# Reading a nanobody interface on a Gilvimarinus dehydrogenase domain

The target was a dehydrogenase (DH) domain-containing protein from Gilvimarinus, and the sequence used may be just one domain of it. The site was a face of β-strands with an adjoining loop, and the binder was a nanobody (VHH). All structures and outcomes here were computed rather than measured, so experiments could tell a different story.

Target sequence: MSLPMPTEINTHAYTPNQWVESHPASAFFAIQASYFPGVSAVLDVATKPGLNCSPSLLKSVLPSLVDCAAQLACPESLGECDISELEINHLRAWRGEPLHVIVSIEGAQHRCAVFSAQLSLAHDATEISSAQGTLSSRFSDDG

Starting nanobody: EVQLVESGGGLVQAGGSLRLSCVASGIDVEESYLAWYRQPPGNERDWVATIFKDNPRYADSVKGRFTVSRDNAKNTLYLQMNSLEPEDTATYYCWDLIRRIWGQGTLVTVSS

In silico complex, binder last:
């Protein structure tokens, strides 16, 4: 699947970009992103007001935040990419407080990159979850 | 190795100003996600401001009074604190979000 990249330049570095707003995580979260492809991505995440979601539902969508950050961090040499492996470790209870989600590219090869992620409370930097995984080049024969 | 060293703390009267510095080594502040946190005496650490490139973000409690900036040539992050209040009394820490590295802290005391 090819997500549409923005066709117009956003002059605000921390304003939401059109790609992030199209990502499924944005159904639950207001997301502002900063990223260097091939290096890292950082998301500032808040639960959208007016959502009446249980804590267990919110926790179940945390992998979507990792996916959003990982795709932004994906090395340009891989082109379009997907997570092929993901392990998430939940370390502390989370009640929907604002988060920083940080993905770092730990190494890259011909068709894949290994990444790590941390999800921390924005307020005090307490880590609530950690993750690690692999990004793989997406091949599309249908163009 | 990566190190963050804060300085510039001290005693200041309410209404005064102070500029904190965080000198980094082993990283380029220009390409880093850096933040200021503070820990008031006897209380938990609390976020103050974050900067990436030239895009700062601030906690509501400090908006309009504090400014975060950097000097890439000196590889230094700054926190300019104006209109200081006794509630701003804390040890201030520089934090690298990616590498999860804290500095040693610098104490700011605001007297009434």
């Amino acid at each position: 699947m090819s997500l549409p990249m923005p066709t117009e330049i956003n002059t605000h570095a921390y304003t939401p970009n059109q790609w992030v707003e199209s990502h499924p995580a944005s159904a639950f979260f207001a997301i502002q992103a900063s990223y260097f492809p091939g290096v890292s991505a950082v998301l500032d995440v808040a639960t959208k007001p007016g959502l009446n979601c249980s804590p267990s539902l919110l926790k179940s969508v945390l992998p979507s935040l990792v996916d959003c950050a990982a795709q932004l961090a994906c090395p340009e040499s891989l082109g379009e990419c997907d997570i092929s492996e993901l392990e998430i470790n939940h370390l502390r209870a989370w009640r929907g407080e604002p988060l920083h989600v940080i993905v770092s590219i730990e190494g890259a090869q011909h068709r894949c990159a290994v990444f790590s992620a941390q999800l921390s409370l924005a307020h005090d930097a307490t880590e609530i979850s950690s993750a690690q995984g692999t990004l793989s080049s997406r091949f599309s024969d249908d163009g | 190795e990566v190190q963050l060293v804060e300085s510039g703390g001290g005693l200041v009267q309410a209404g005064g100003s102070l500029r904190l510095s965080c000198v980094a080594s082993g990283i380029d502040v220009e390409e880093s996600y850096l933040a200021w946190y503070r820990q008031p005496p006897g209380n938990e650490r609390d976020w103050v401001a974050t900067i990436f490139k030239d895009n700062p973000r601030y906690a509501d409690s400090v908006k309009g009074r504090f400014t975060v900036s950097r000097d890439n040539a000196k590889n230094t992050l700054y926190l300019q604190m104006n209109s200081l209040e006794p509630e701003d009394t804390a040890t201030y820490y520089c934090w690298d979000l990616i590498r999860r590295i804290w500095g040693q802290g610098t104490l700011v005391t605001v007297s009434s």

Numbering runs sequentially along each chain, without an antibody numbering scheme. The nanobody's CDR1 and CDR2 lay against target S34, F36, S40, V42 and D44, while CDR3 reached target H100, I102 and Q118. Framework residues met the target's loop at A122 to A125. Each mutant was made from the current lead, the best design so far, and compared with it.

## CDR1 and CDR2 on the strand face

The predicted effect of R57L, in CDR2, was unfavorable for binding. The arginine had packed against target D44 and formed a salt bridge with it, whereas the mutant could not be placed with confidence. Leucine has no charge to offer a carboxylate, which probably explains the loss.

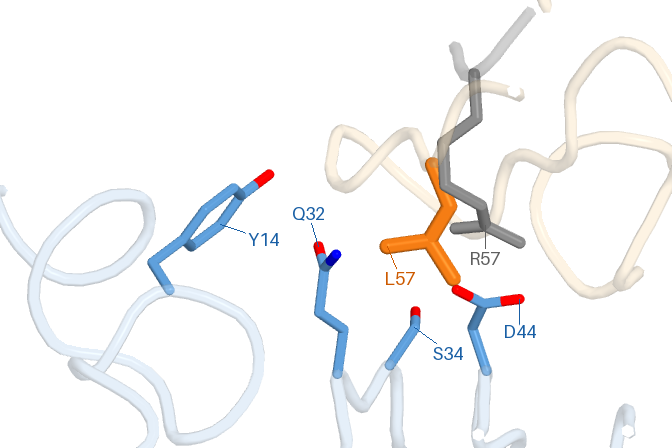
R57L near target Q32, S34 and D44, with the old side chain gray, the new one orange and target residues blue. In every panel, a dashed line is a polar contact in that particular model; some don't hold up in repeat predictions, and the text doesn't count them.

Y33L/I51V, spanning CDR1 and CDR2, appeared detrimental to predicted binding. Binder Y33 had rested on target S34, S40 and V42 and hydrogen-bonded to the S34 backbone, while I51 had no lasting contact. The mutant's pose was uncertain. Losing the ring and hydroxyl is the likelier cause, although position 51 could matter to the nanobody's own fold.

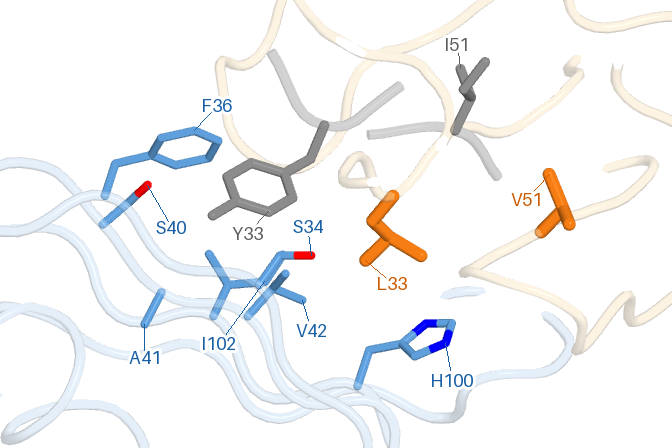
Y33L/I51V with target S34, F36, S40 and V42.

The computed outcome of K53G, in CDR2, was an improvement in target engagement. The lysine had leaned on target F36, whereas glycine only grazed S34. Its neighbors rearranged: binder Y33 gained contact with F36, and binder F52 left F36 for target V42 and H100. Removing a long side chain and freeing the backbone may have let both rings settle better. This mutant became the current lead.

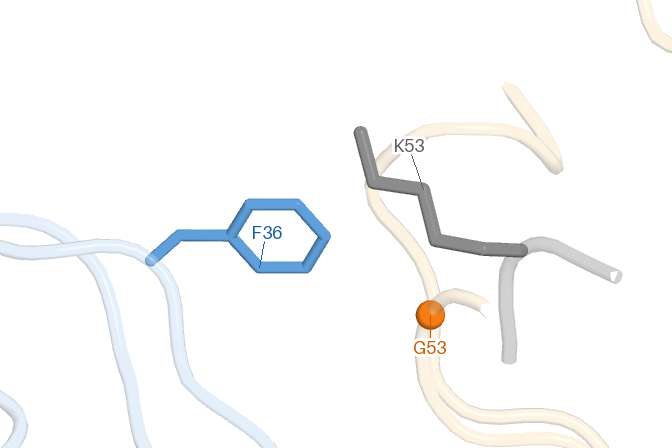
K53G beside target F36.

According to the structural model, Y33R/R57K, in CDR1 and CDR2, sharply decreased binding. Binder Y33 had covered target S34, F36, A41 and V42 and hydrogen-bonded to S40, and R57 had paired with D44. No reliable pose emerged. Lysine preserves the charge at 57, while arginine at 33 brings a charge to an uncharged patch, but the two effects could not be separated.

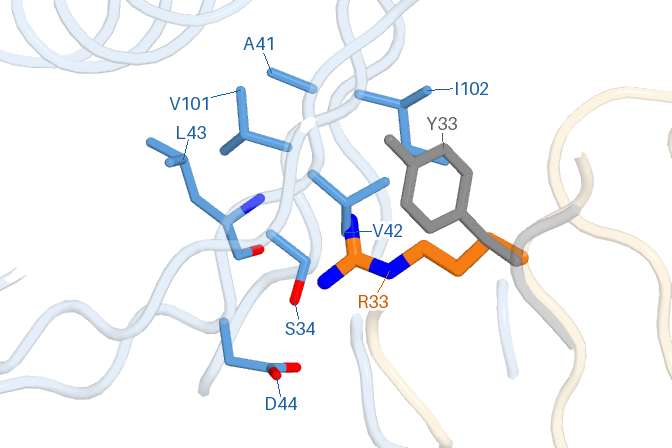
Y33R laid onto the earlier design's pose, near target S34, A41, V42 and D44.

After Y33L/F52T, in the same two loops, the binder was predicted to hold the target far more loosely than the current lead did. Besides the tyrosine, it gave up F52, which had packed on target V42, D44 and H100 and made a backbone hydrogen bond to S34. The complex could not be modelled confidently. Two smaller side chains plausibly left too little to cover the strands.

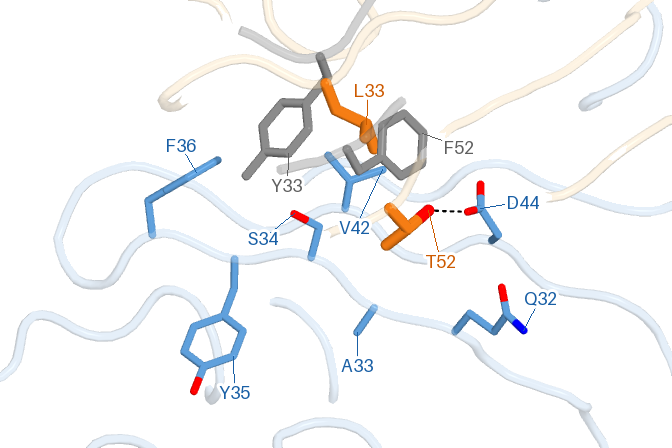
Y33L/F52T with target S34, F36, V42 and D44.

For F52S alone, the predicted effect on binding was essentially neutral, and the current lead stayed. Serine lost the ring's packing on target V42, D44 and H100 but kept the backbone hydrogen bond to S34. The ring thus seemed dispensable, which casts suspicion on Y33L in the previous mutant, although threonine was never tested alone.

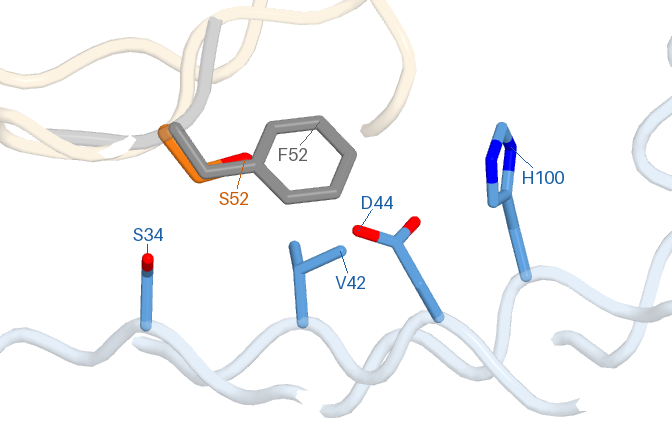
F52S with target S34, V42, D44 and H100.

## CDR3 and the neighboring loops

Y33W/I98V, in CDR1 and CDR3, appeared strongly detrimental to modelled binding. Binder Y33 had hydrogen-bonded to target S40 amid its packing contacts, and I98 had made a backbone hydrogen bond to Q118. The mutant had no dependable pose. Valine could in principle keep a backbone bond, so the bulkier tryptophan, which lacks a hydroxyl, is the more natural suspect.

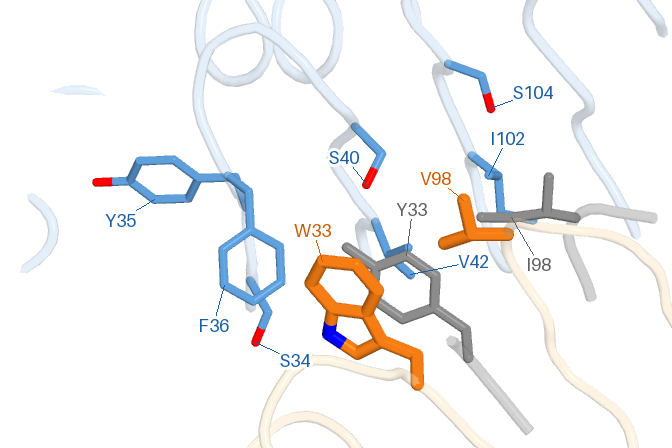
Y33W/I98V with target S34, F36, S40, V42 and I102.

The predicted outcome of N55L, in CDR2, was no real change in engagement, and it was not kept. Asparagine had only brushed target Q32 and S34, and leucine made no steady contact. At this polar edge, a hydrophobic side chain apparently found nothing to grip.

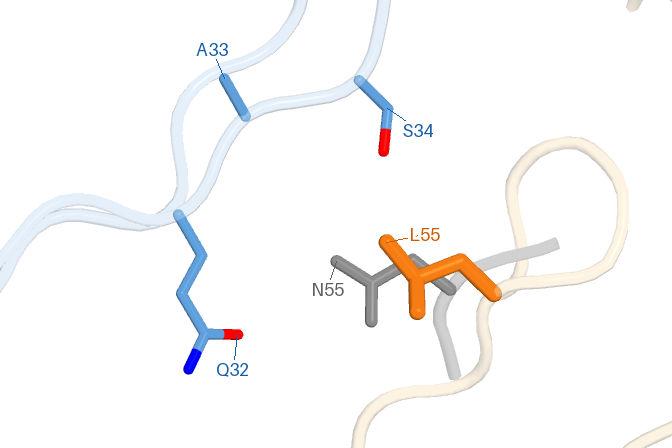
N55L near target Q32, A33 and S34.

In the structural model, L97H, in CDR3, greatly decreased binding. The leucine had packed against target H100 and I102, and with histidine the binder's position became uncertain. A flat, polar ring is probably a poor substitute for a branched hydrocarbon beside an isoleucine.

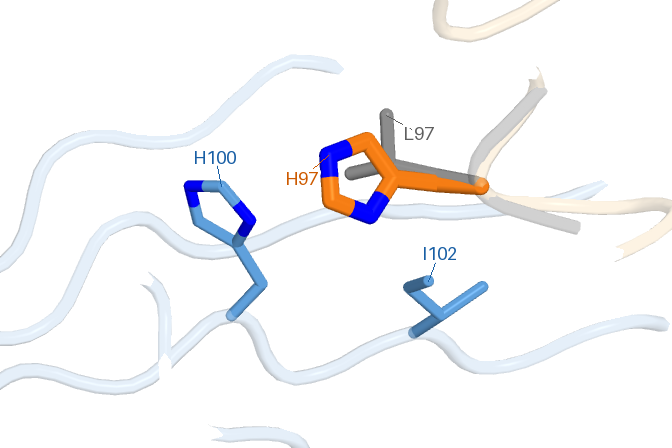
L97H laid onto the earlier design's pose, with target H100 and I102.

With R57N/R100Y, in CDR2 and CDR3, the binder was expected to hold on much more loosely than the current lead. R57 had supplied the salt bridge to target D44. Binder R100 had lain along target Q118 and hydrogen-bonded to S120 and the A125 backbone. No trustworthy pose remained. Both mutations removed a long, charged hydrogen-bond donor, and either could have been responsible.

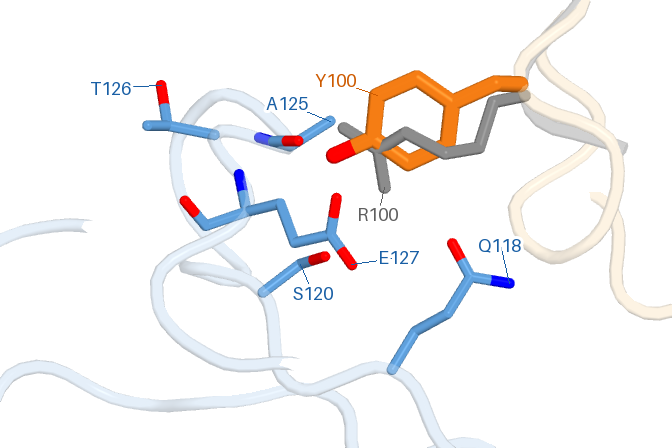
R100Y laid onto the earlier design's pose, with target Q118, S120, A125 and E127.

The computed effect of E31K/I98L, in CDR1 and CDR3, was favorable for binding. Glutamate had scarcely reached target F36, whereas lysine packed against it. Binder L98 packed on target I102 instead of making the earlier backbone bond to Q118. Binder Y33 also gained contact with I102, as L97 lost it. Better nonpolar packing may explain the gain, though neither mutation can be credited alone. Both entered the current lead.

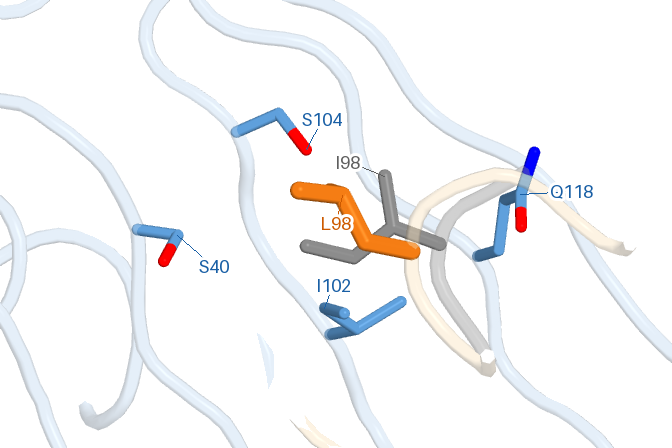
E31K/I98L with target S40, I102, S104 and Q118.

Y33G/L97V, in CDR1 and CDR3, looked very damaging to predicted binding. Binder Y33 had spanned target S34, F36, S40, A41, V42 and I102, hydrogen-bonding to both the side chain and backbone of S40, while L97 had touched target H100. The mutant could not be positioned reliably. Deleting one side chain and shortening the other presumably hollowed out the interface.

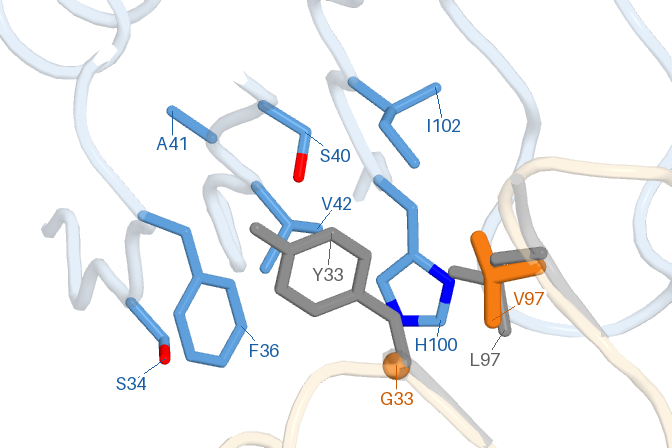
Y33G/L97V laid onto the earlier design's pose, with target F36, S40, V42, H100 and I102.

## The center and rim of the interface

The modelled outcome of T50Q, in CDR2, was a large improvement in engagement. Threonine had barely reached target D44 and H100, but glutamine hydrogen-bonded to both. Its longer side chain ends in an amide that can donate and accept, which likely suited this polar pair. Binder L98 also gained packing on target S40, and R57 stopped packing on D44 while keeping its salt bridge. This mutant became the current lead.

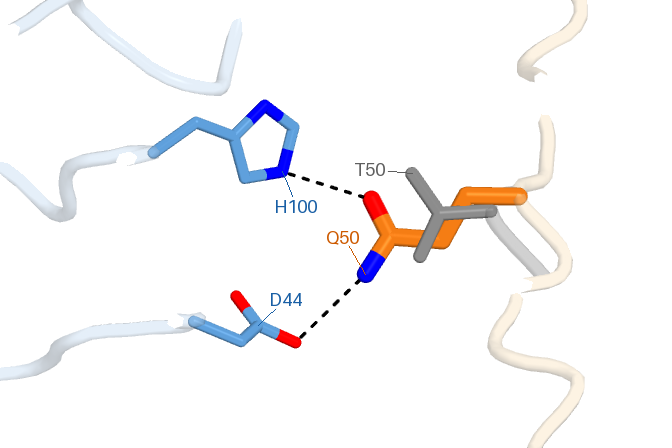
T50Q with target D44 and H100.

According to the model, Y33N, in CDR1, severely decreased binding. The tyrosine's broad packing and its hydrogen bonds to target S40 gave way to an uncertain pose. Asparagine can hydrogen-bond, but presumably lacked the reach and surface of the ring. As a single mutation, it showed directly that the predictions depended on Y33.

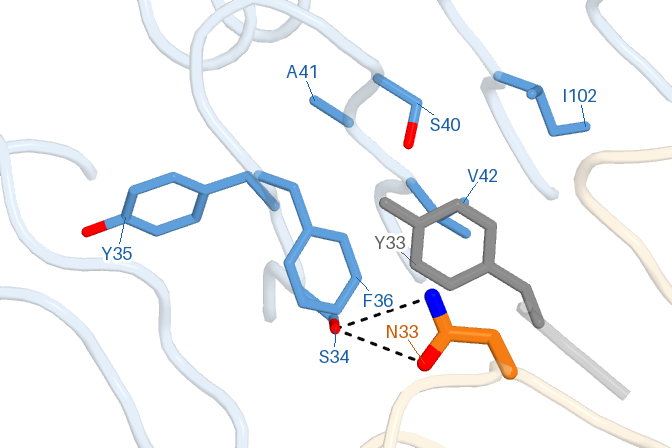
Y33N with target S34, F36, S40, V42 and I102.

After K31P/R100H, in CDR1 and CDR3, the predicted hold was far looser than the current lead's. Proline lost the lysine's packing on target F36. Histidine still touched target Q118, but lacked the arginine's hydrogen bonds to S120 and the A125 backbone, and binder L98 came off target S40. A shorter reach at 100 and a constrained backbone at 31 may both have contributed.

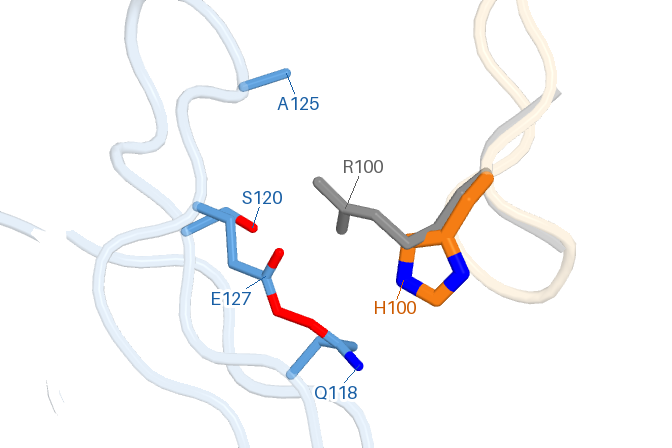
R100H with target Q118, S120, A125 and E127.

## What the target wants from a binder

The best design carried E31K/T50Q/K53G/I98L. It was predicted to bind far better than the starting nanobody, with a confidently modelled interface.

Final nanobody: EVQLVESGGGLVQAGGSLRLSCVASGIDVEKSYLAWYRQPPGNERDWVAQIFGDNPRYADSVKGRFTVSRDNAKNTLYLQMNSLEPEDTATYYCWDLLRRIWGQGTLVTVSS

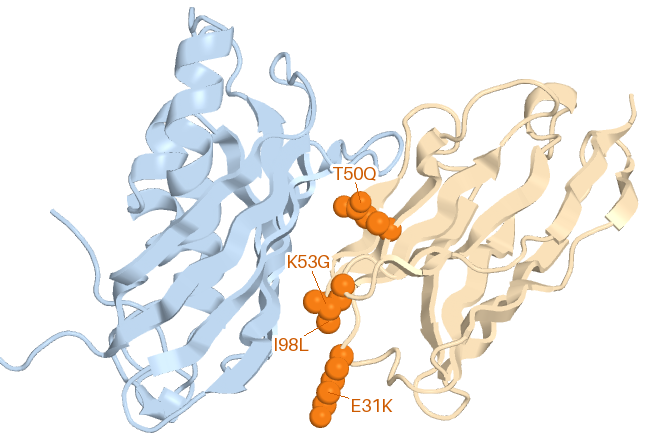
The final complex, with the target pale blue, the binder pale orange and side chains that differ from the start as orange spheres.

The predictions favored a tyrosine at binder position 33, covering the strands and hydrogen-bonding to target S40, and a leucine at 97 against target H100 and I102. They favored long polar side chains at the polar spots: binder Q50 linking target D44 and H100, R57 pairing with D44, and R100 reaching S120 and the A125 backbone. Glycine was preferred to lysine at 53, and K31 and L98 helped as a pair. Binder positions 52 and 55 each tolerated the single substitution tried alone there. Framework residues Y37, W47 and W102, with W95 of CDR3, held the target's loop but were never varied.

The predictions argued against replacing binder Y33, putting a polar ring at 97 or a hydrocarbon at 57, and shortening R100, although the evidence at 100 came only from double mutants.